# Designing an antibody Fv against a SAUR family protein

The target is a SAUR family protein from Mesangiospermae.

Target sequence: MAKKVKAEERRRRAPKGHFVVYVGNEMKRFVIPTYFLKIPIFQQLLDEAAEEYGYNYQLGILLPCNESSFINLIAFLKKHY

Starting heavy and light chains, each numbered sequentially: VH: QVQLQESGPGLVKPSETLSLTCTVSGFSNGVHSYHWVRQAPGKGLEWLGVINFLRITIYNTPFTSRLTISVDTSKNQFSLKLSSVTAADTAVYYCARDNVFIIVHWGQGTLVTVSS VL: EIVLTQSPDFQSVTPKEKVTITCRASQSIGRFLHWYQQKPDQSPKLLIKHARRLLSGIPSRFSGSGSGTDFTLTINSLEAEDAATYYCQQNYTTIQTFGQGTKLEIK

Computed backbone of the complex, before any changes:
Amino acid sequence: MAKKVKAEERRRRAPKGHFVVYVGNEMKRFVIPTYFLKIPIFQQLLDEAAEEYGYNYQLGILLPCNESSFINLIAFLKKHY
Amino acid sequence: QVQLQESGPGLVKPSETLSLTCTVSGFSNGVHSYHWVRQAPGKGLEWLGVINFLRITIYNTPFTSRLTISVDTSKNQFSLKLSSVTAADTAVYYCARDNVFIIVHWGQGTLVTVSS
Amino acid sequence: EIVLTQSPDFQSVTPKEKVTITCRASQSIGRFLHWYQQKPDQSPKLLIKHARRLLSGIPSRFSGSGSGTDFTLTINSLEAEDAATYYCQQNYTTIQTFGQGTKLEIK
């Protein structure tokens, strides 16, 4: 019981200044910088997620895009912000 | 509002290269990808490929050897070249732009006929 | 490659009828499925994204459902202007694909 709870808590944790999102049908875990929350393009993706899945964030934020599209977006944002 | 318009020759001879240009009002190298989709007469939609906001191209498998998609930001245009065409390449060709990874905006389409 | 198979290929329908169109994916694609309408001699128009999210400006008689491999587009109380070909499309994989289309005609 305690071992299972600790494993789930570890999965949800992110380094300071970061947060976790889940992407695609496989729910791939990504750790991304919190400054992305201020970027309008990323905010648009978060708005789509809220419309699609609601704001019920028990385990993190699920994003409505495939993994490849998300990786390309993150690379772009890190390069230009 | 974004608008897309295909342009290019409507007739292409077999074995030659089909070349089309899409002019985009409000063109952006931001987080939008630009697609080509075609439709043979009386047939369904066939996705050809995309050029994304990182200038990475992805082509549908049957077209990997013949298709080139490129962009010219100075002219607000992206382009299609399809080499070694045959009658099977006769179709209406659409350019399109996605919004948050889903194709939303379409050009009006242009018919290209491959004939001797 | 992900194959999308639509059913039926063609249907002749009476106005005010409920119409159901199905799309089956060759593997699970979650809700990464979108529906387009193409009227004769027109460009495709996005109706529904992510299996069930109706776009702004699309009449509420259109609805979508499904997840995984089986998806449905429903038109409640068909209107004459709904005579068109309907396509499902997936963007789960990098190479995107369309279904073969379902043509609706009005009797």

Every structure and binding outcome here is computed, not measured.

## Design 1

Light Y92 rests on target N25 and makes a backbone hydrogen bond to target N66, which light T93 only grazes. Would the antibody bind better or worse after light Y92N/T93K?

Better, by prediction, so both mutations stay. The new residues make little contact, but light S28 and G30 gain backbone hydrogen bonds to target N25, and heavy I56 meets target N72. The benefit may come from the loops settling differently.

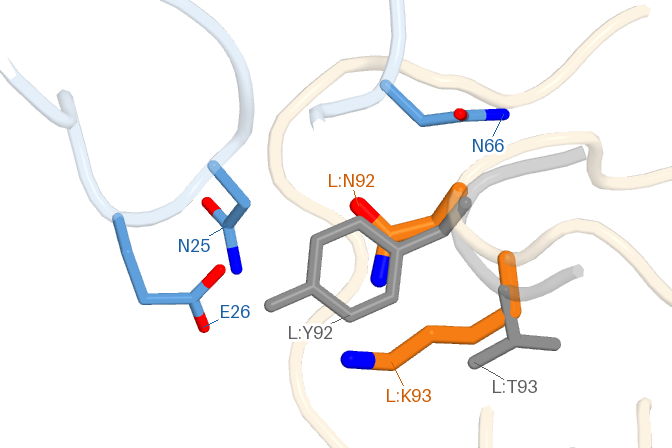
Light Y92N/T93K near target N25, E26 and N66, with old side chains gray, new ones orange and target residues blue. Throughout, dashed lines are the polar contacts of just the one model drawn; the description keeps to bonds found in a majority of the models.

## Design 2

Heavy F53 lies against target L73 and F76. Does heavy F53K leave binding unchanged?

No, predicted binding goes up, and the mutation is kept. Lysine still touches target F76, while heavy F101 takes over target L73 and heavy L54 shifts from target N72 to A75. A long, flexible side chain may accommodate its neighbours better than a ring.

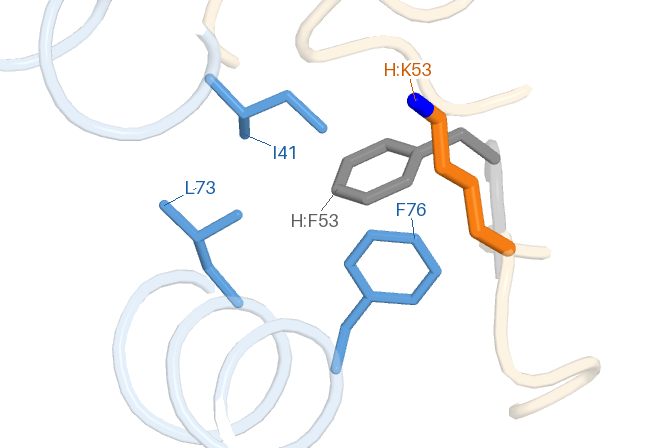
Heavy F53K beside target I41, L73 and F76.

## Design 3

Heavy G30 brushes target Q44, and light R53 forms salt bridges with target E48, E51 and E52. What does heavy G30V/light R53K do to the strength of the complex?

It weakens it greatly in the model. Valine reaches target I41 and F76, but heavy K53 loses F76, and light K53 holds only target E51. The lost salt bridges are a plausible cause, though either mutation could contribute.

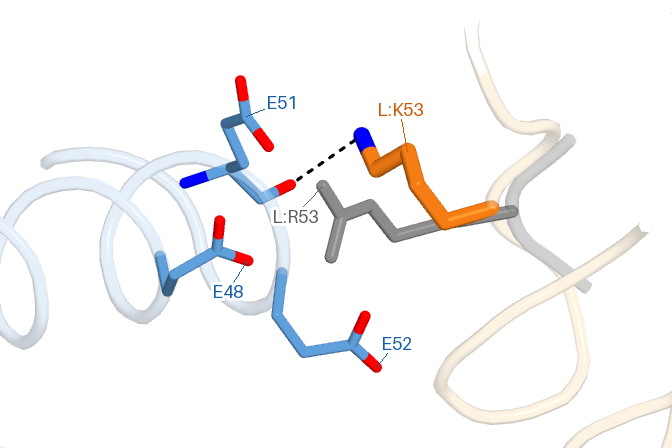
Light R53K beside target E48, E51 and E52.

## Design 4

Light F32 nestles against target G24, N25, P64 and C65. Would light F32Y leave the antibody binding any differently from the best design so far?

Yes, it is predicted to bind far more weakly. Tyrosine touches the same residues, so the contacts do not explain this. Its hydroxyl may be hard to bury here.

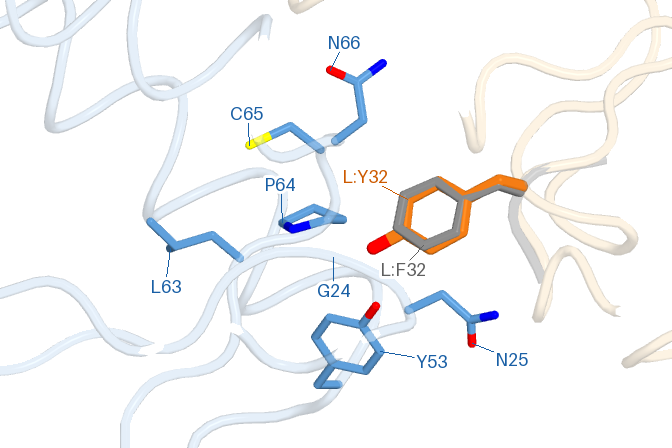
Light F32Y among target G24, N25, P64 and C65.

## Design 5

Light G30 just reaches target N25. Assume light G30I were introduced. Is binding predicted to drop?

Yes, sharply. The antibody cannot be placed reliably, so its new contacts are unknown. The loop may need glycine's small size or backbone freedom.

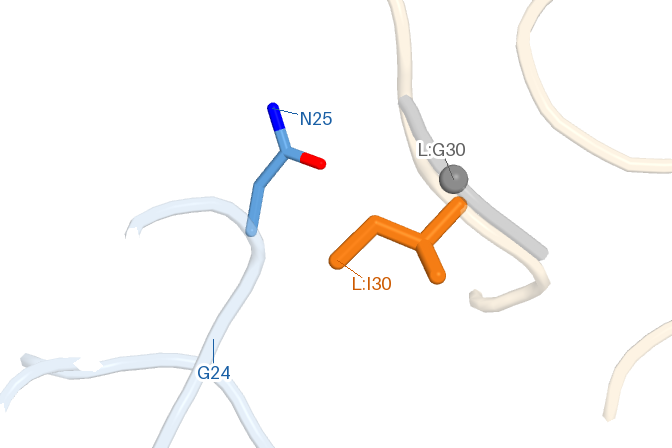
Light G30I near target G24 and N25.

## Design 6

Heavy N52 skims target N72, and heavy K53 leans on target F76. Would binding be better or worse after heavy N52T/K53Y?

Worse, the prediction says. Threonine finds no lasting contact, tyrosine sits on target L73, and heavy F101 loses that residue. A ring at heavy 53 may compete for this spot, although the two mutations are not separated.

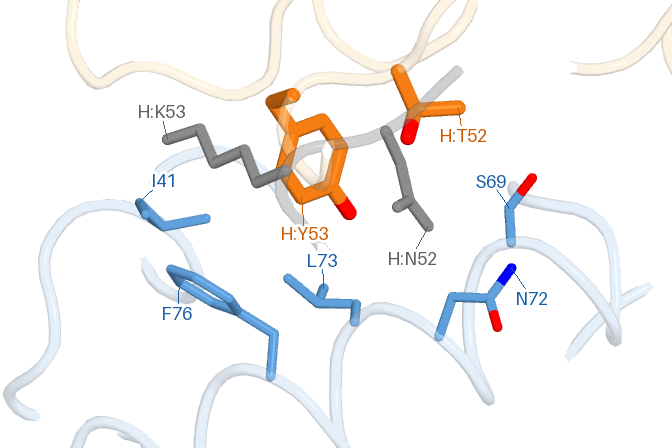
Heavy N52T/K53Y near target N72, L73 and F76.

## Design 7

Heavy V100 contacts target L45 and E48, and light T94 touches target S68. Does heavy V100L/light T94D leave binding unchanged?

No, modelled binding rises, making this the best design so far. Leucine adds contact with target Q44 and aspartate hydrogen-bonds to target S68, though heavy V31 loses its backbone bond to target Q44. Fuller packing, the new hydrogen bond or both could be responsible.

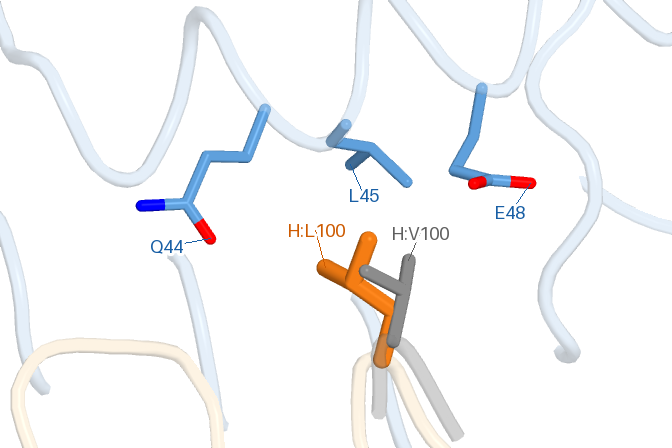
Heavy V100L beside target Q44, L45 and E48.

## Design 8

Heavy K53 meets target F76, while light F32 spans target G24, N25, P64 and C65. What does heavy K53T/light F32L do to the complex?

It is predicted to weaken it. Threonine has no steady partner, and leucine keeps only target P64 and C65. Both may be too short, and gains elsewhere, including heavy V31 on target F76, apparently do not compensate.

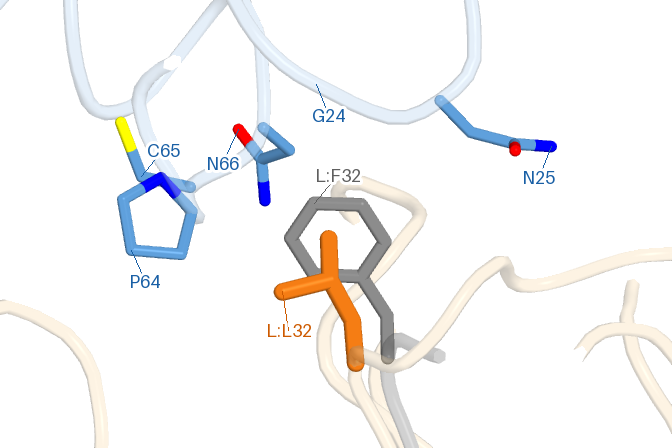
Light F32L with target G24, N25, P64 and C65.

## Design 9

Light R53 pairs with target E48, E51 and E52, while light N92 has only faint contact with target N25 and N66. Would light R53H/N92F bind any differently from the best design so far?

Yes, much more weakly by prediction, with no dependable bound structure. Histidine is shorter than arginine and mostly uncharged, so it probably serves the glutamates poorly, but the phenylalanine may also cost something.

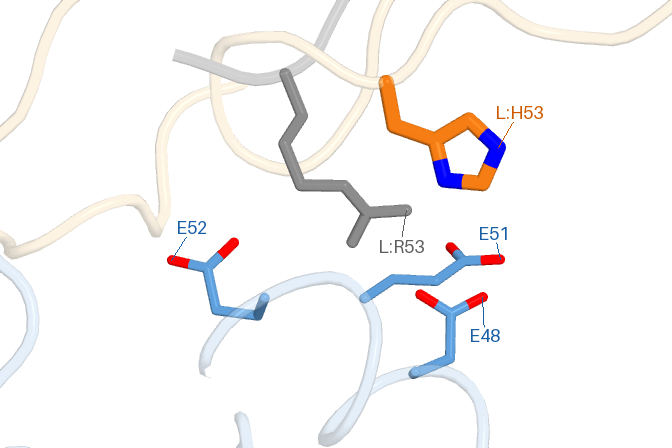
Light R53H near target E48, E51 and E52.

## Design 10

Heavy V31 touches target I41 and L73, and light F32 covers target G24, N25, P64 and C65. Suppose heavy V31D/light F32L were introduced. Is binding predicted to drop?

Yes, it is. Aspartate keeps only target I41, and leucine again gives up target G24 and N25. A charge beside hydrophobic residues and the missing ring are both plausible penalties.

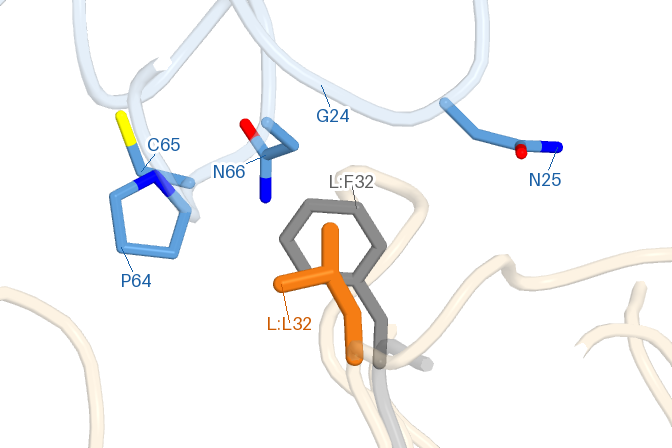
Light F32L near target G24, N25, P64 and C65.

## Design 11

Light S28 makes hydrogen bonds to target N25, including one through the backbone. Would the antibody bind better or worse after light S28I?

Neither, as predicted binding is similar, and serine stays. Isoleucine only grazes target N25, which suggests those bonds add little, perhaps because water can replace them.

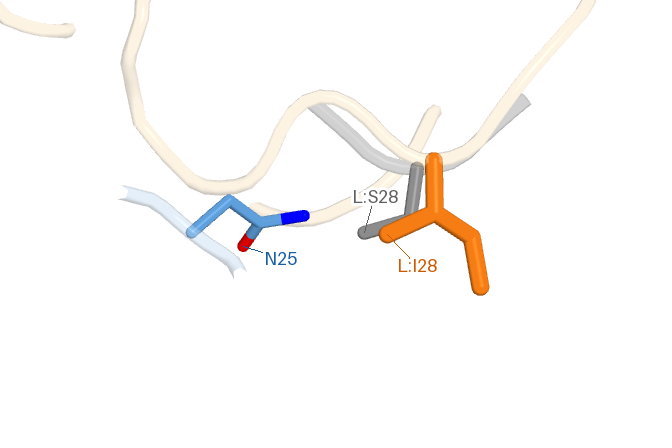
Light S28I beside target N25.

## Design 12

Light R53 bridges target E48, E51 and E52. Does light R53N leave binding unchanged?

No, computed binding goes down. Asparagine manages just a hydrogen bond to target E52, while light K49 picks up a salt bridge to target E51. This lone mutation suggests that arginine's reach and broad charged tip matter here.

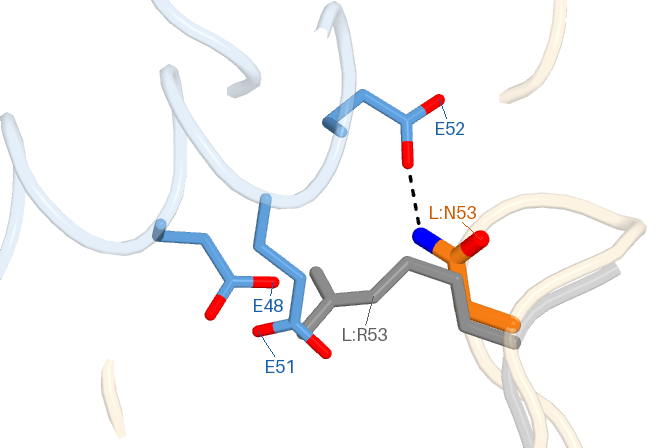
Light R53N with target E48, E51 and E52.

## Design 13

Light F32 sits on target G24, N25, P64 and C65, and light N92 brushes target N25 and N66. What does light F32N/N92Y do to the strength of the complex?

It is expected to weaken it severely, and the modelled placement is too uncertain to read contacts from. Light Y92 was compatible with the starting interface, so suspicion falls mainly, without proof, on replacing the light F32 ring with a small polar group.

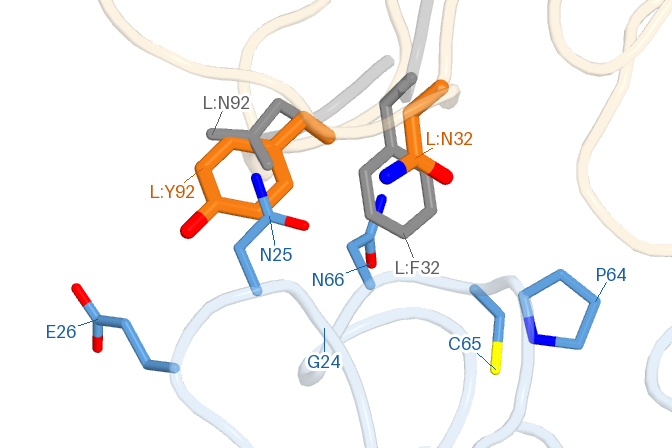
Light F32N/N92Y near target G24, N25, P64, C65 and N66.

## Design 14

Heavy L100 lies along target Q44, L45 and E48, and light F32 against target G24, N25, P64 and C65. Would heavy L100Y/light F32L bind any differently from the best design so far?

Yes, far more weakly in the model. Tyrosine hydrogen-bonds to target Q44 and the I41 backbone but leaves E48, while light L32 loses target G24 and N25. The drop exceeds those of the earlier light F32L designs, hinting that tyrosine fits poorly despite its new bonds.

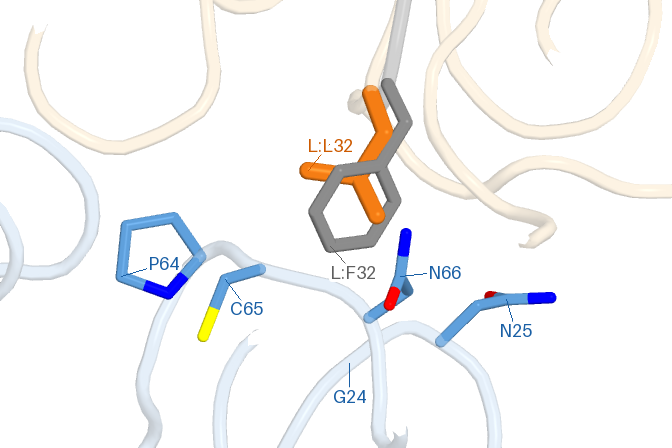
Light F32L beside target G24, N25, P64 and C65.

## Design 15

Light G30 skims target N25, and light H50 presses on target E52 and P64. If light G30S/H50D were introduced, is binding predicted to drop?

Yes, steeply, and no trustworthy arrangement emerges. Aspartate may repel the target's glutamates, serine may disturb a loop that needs glycine, or both.

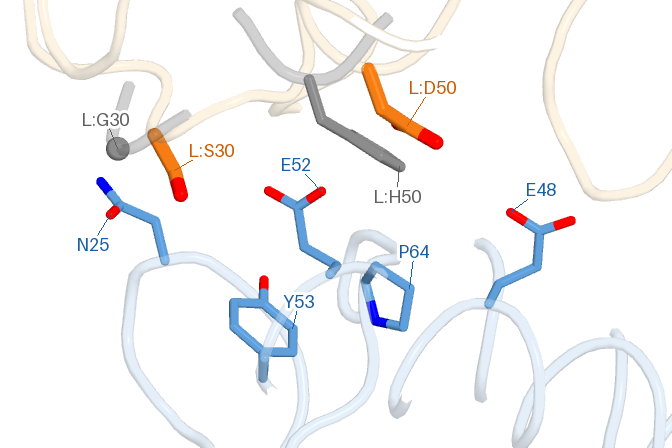
Light G30S/H50D near target N25, E48, E52 and P64.

## Which design comes out best?

Design 7, which carries heavy F53K/V100L and light Y92N/T93K/T94D, is predicted to bind far better than the start, with a confidently modelled interface.

Final sequence: VH: QVQLQESGPGLVKPSETLSLTCTVSGFSNGVHSYHWVRQAPGKGLEWLGVINKLRITIYNTPFTSRLTISVDTSKNQFSLKLSSVTAADTAVYYCARDNLFIIVHWGQGTLVTVSS VL: EIVLTQSPDFQSVTPKEKVTITCRASQSIGRFLHWYQQKPDQSPKLLIKHARRLLSGIPSRFSGSGSGTDFTLTINSLEAEDAATYYCQQNNKDIQTFGQGTKLEIK

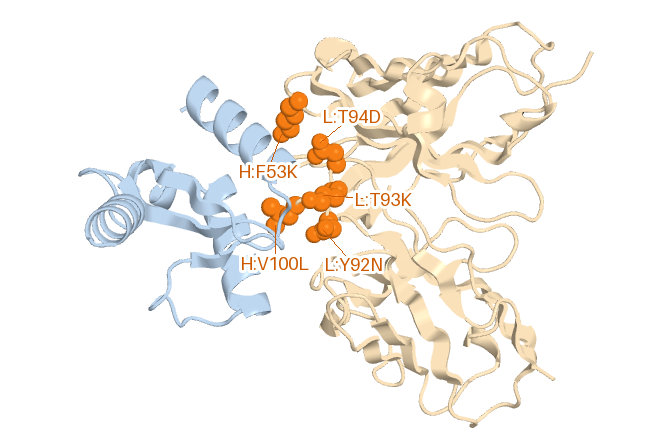
The final complex, with the target pale blue, the antibody pale orange and side chains that differ from the start as orange spheres.

## What does this target want from a binder?

The predictions favor positive charge facing target E48, E51 and E52, supplied by light R53 with light R31 and K49, and with light H50 packed alongside. They also favor phenylalanine at light 32, spanning the target loops at G24–N25 and P64–C65, and glycine at light 30.

Against the target's helices, they favor hydrophobic heavy V31, L54, L100 and F101, with flexible lysine at heavy 53. Polar light N92, K93 and D94 suit the region around target N66 and S68, though these, like heavy L100, were introduced only in paired mutations. Light 28 tolerates isoleucine.

The predictions argue against even conservative replacements of light F32 or R53, and against bulk at light 30. Rings at heavy 53 also fare worse. Less certainly, because the evidence comes from pairs, they disfavor tyrosine at heavy 100 and aspartate at heavy 31 or light 50.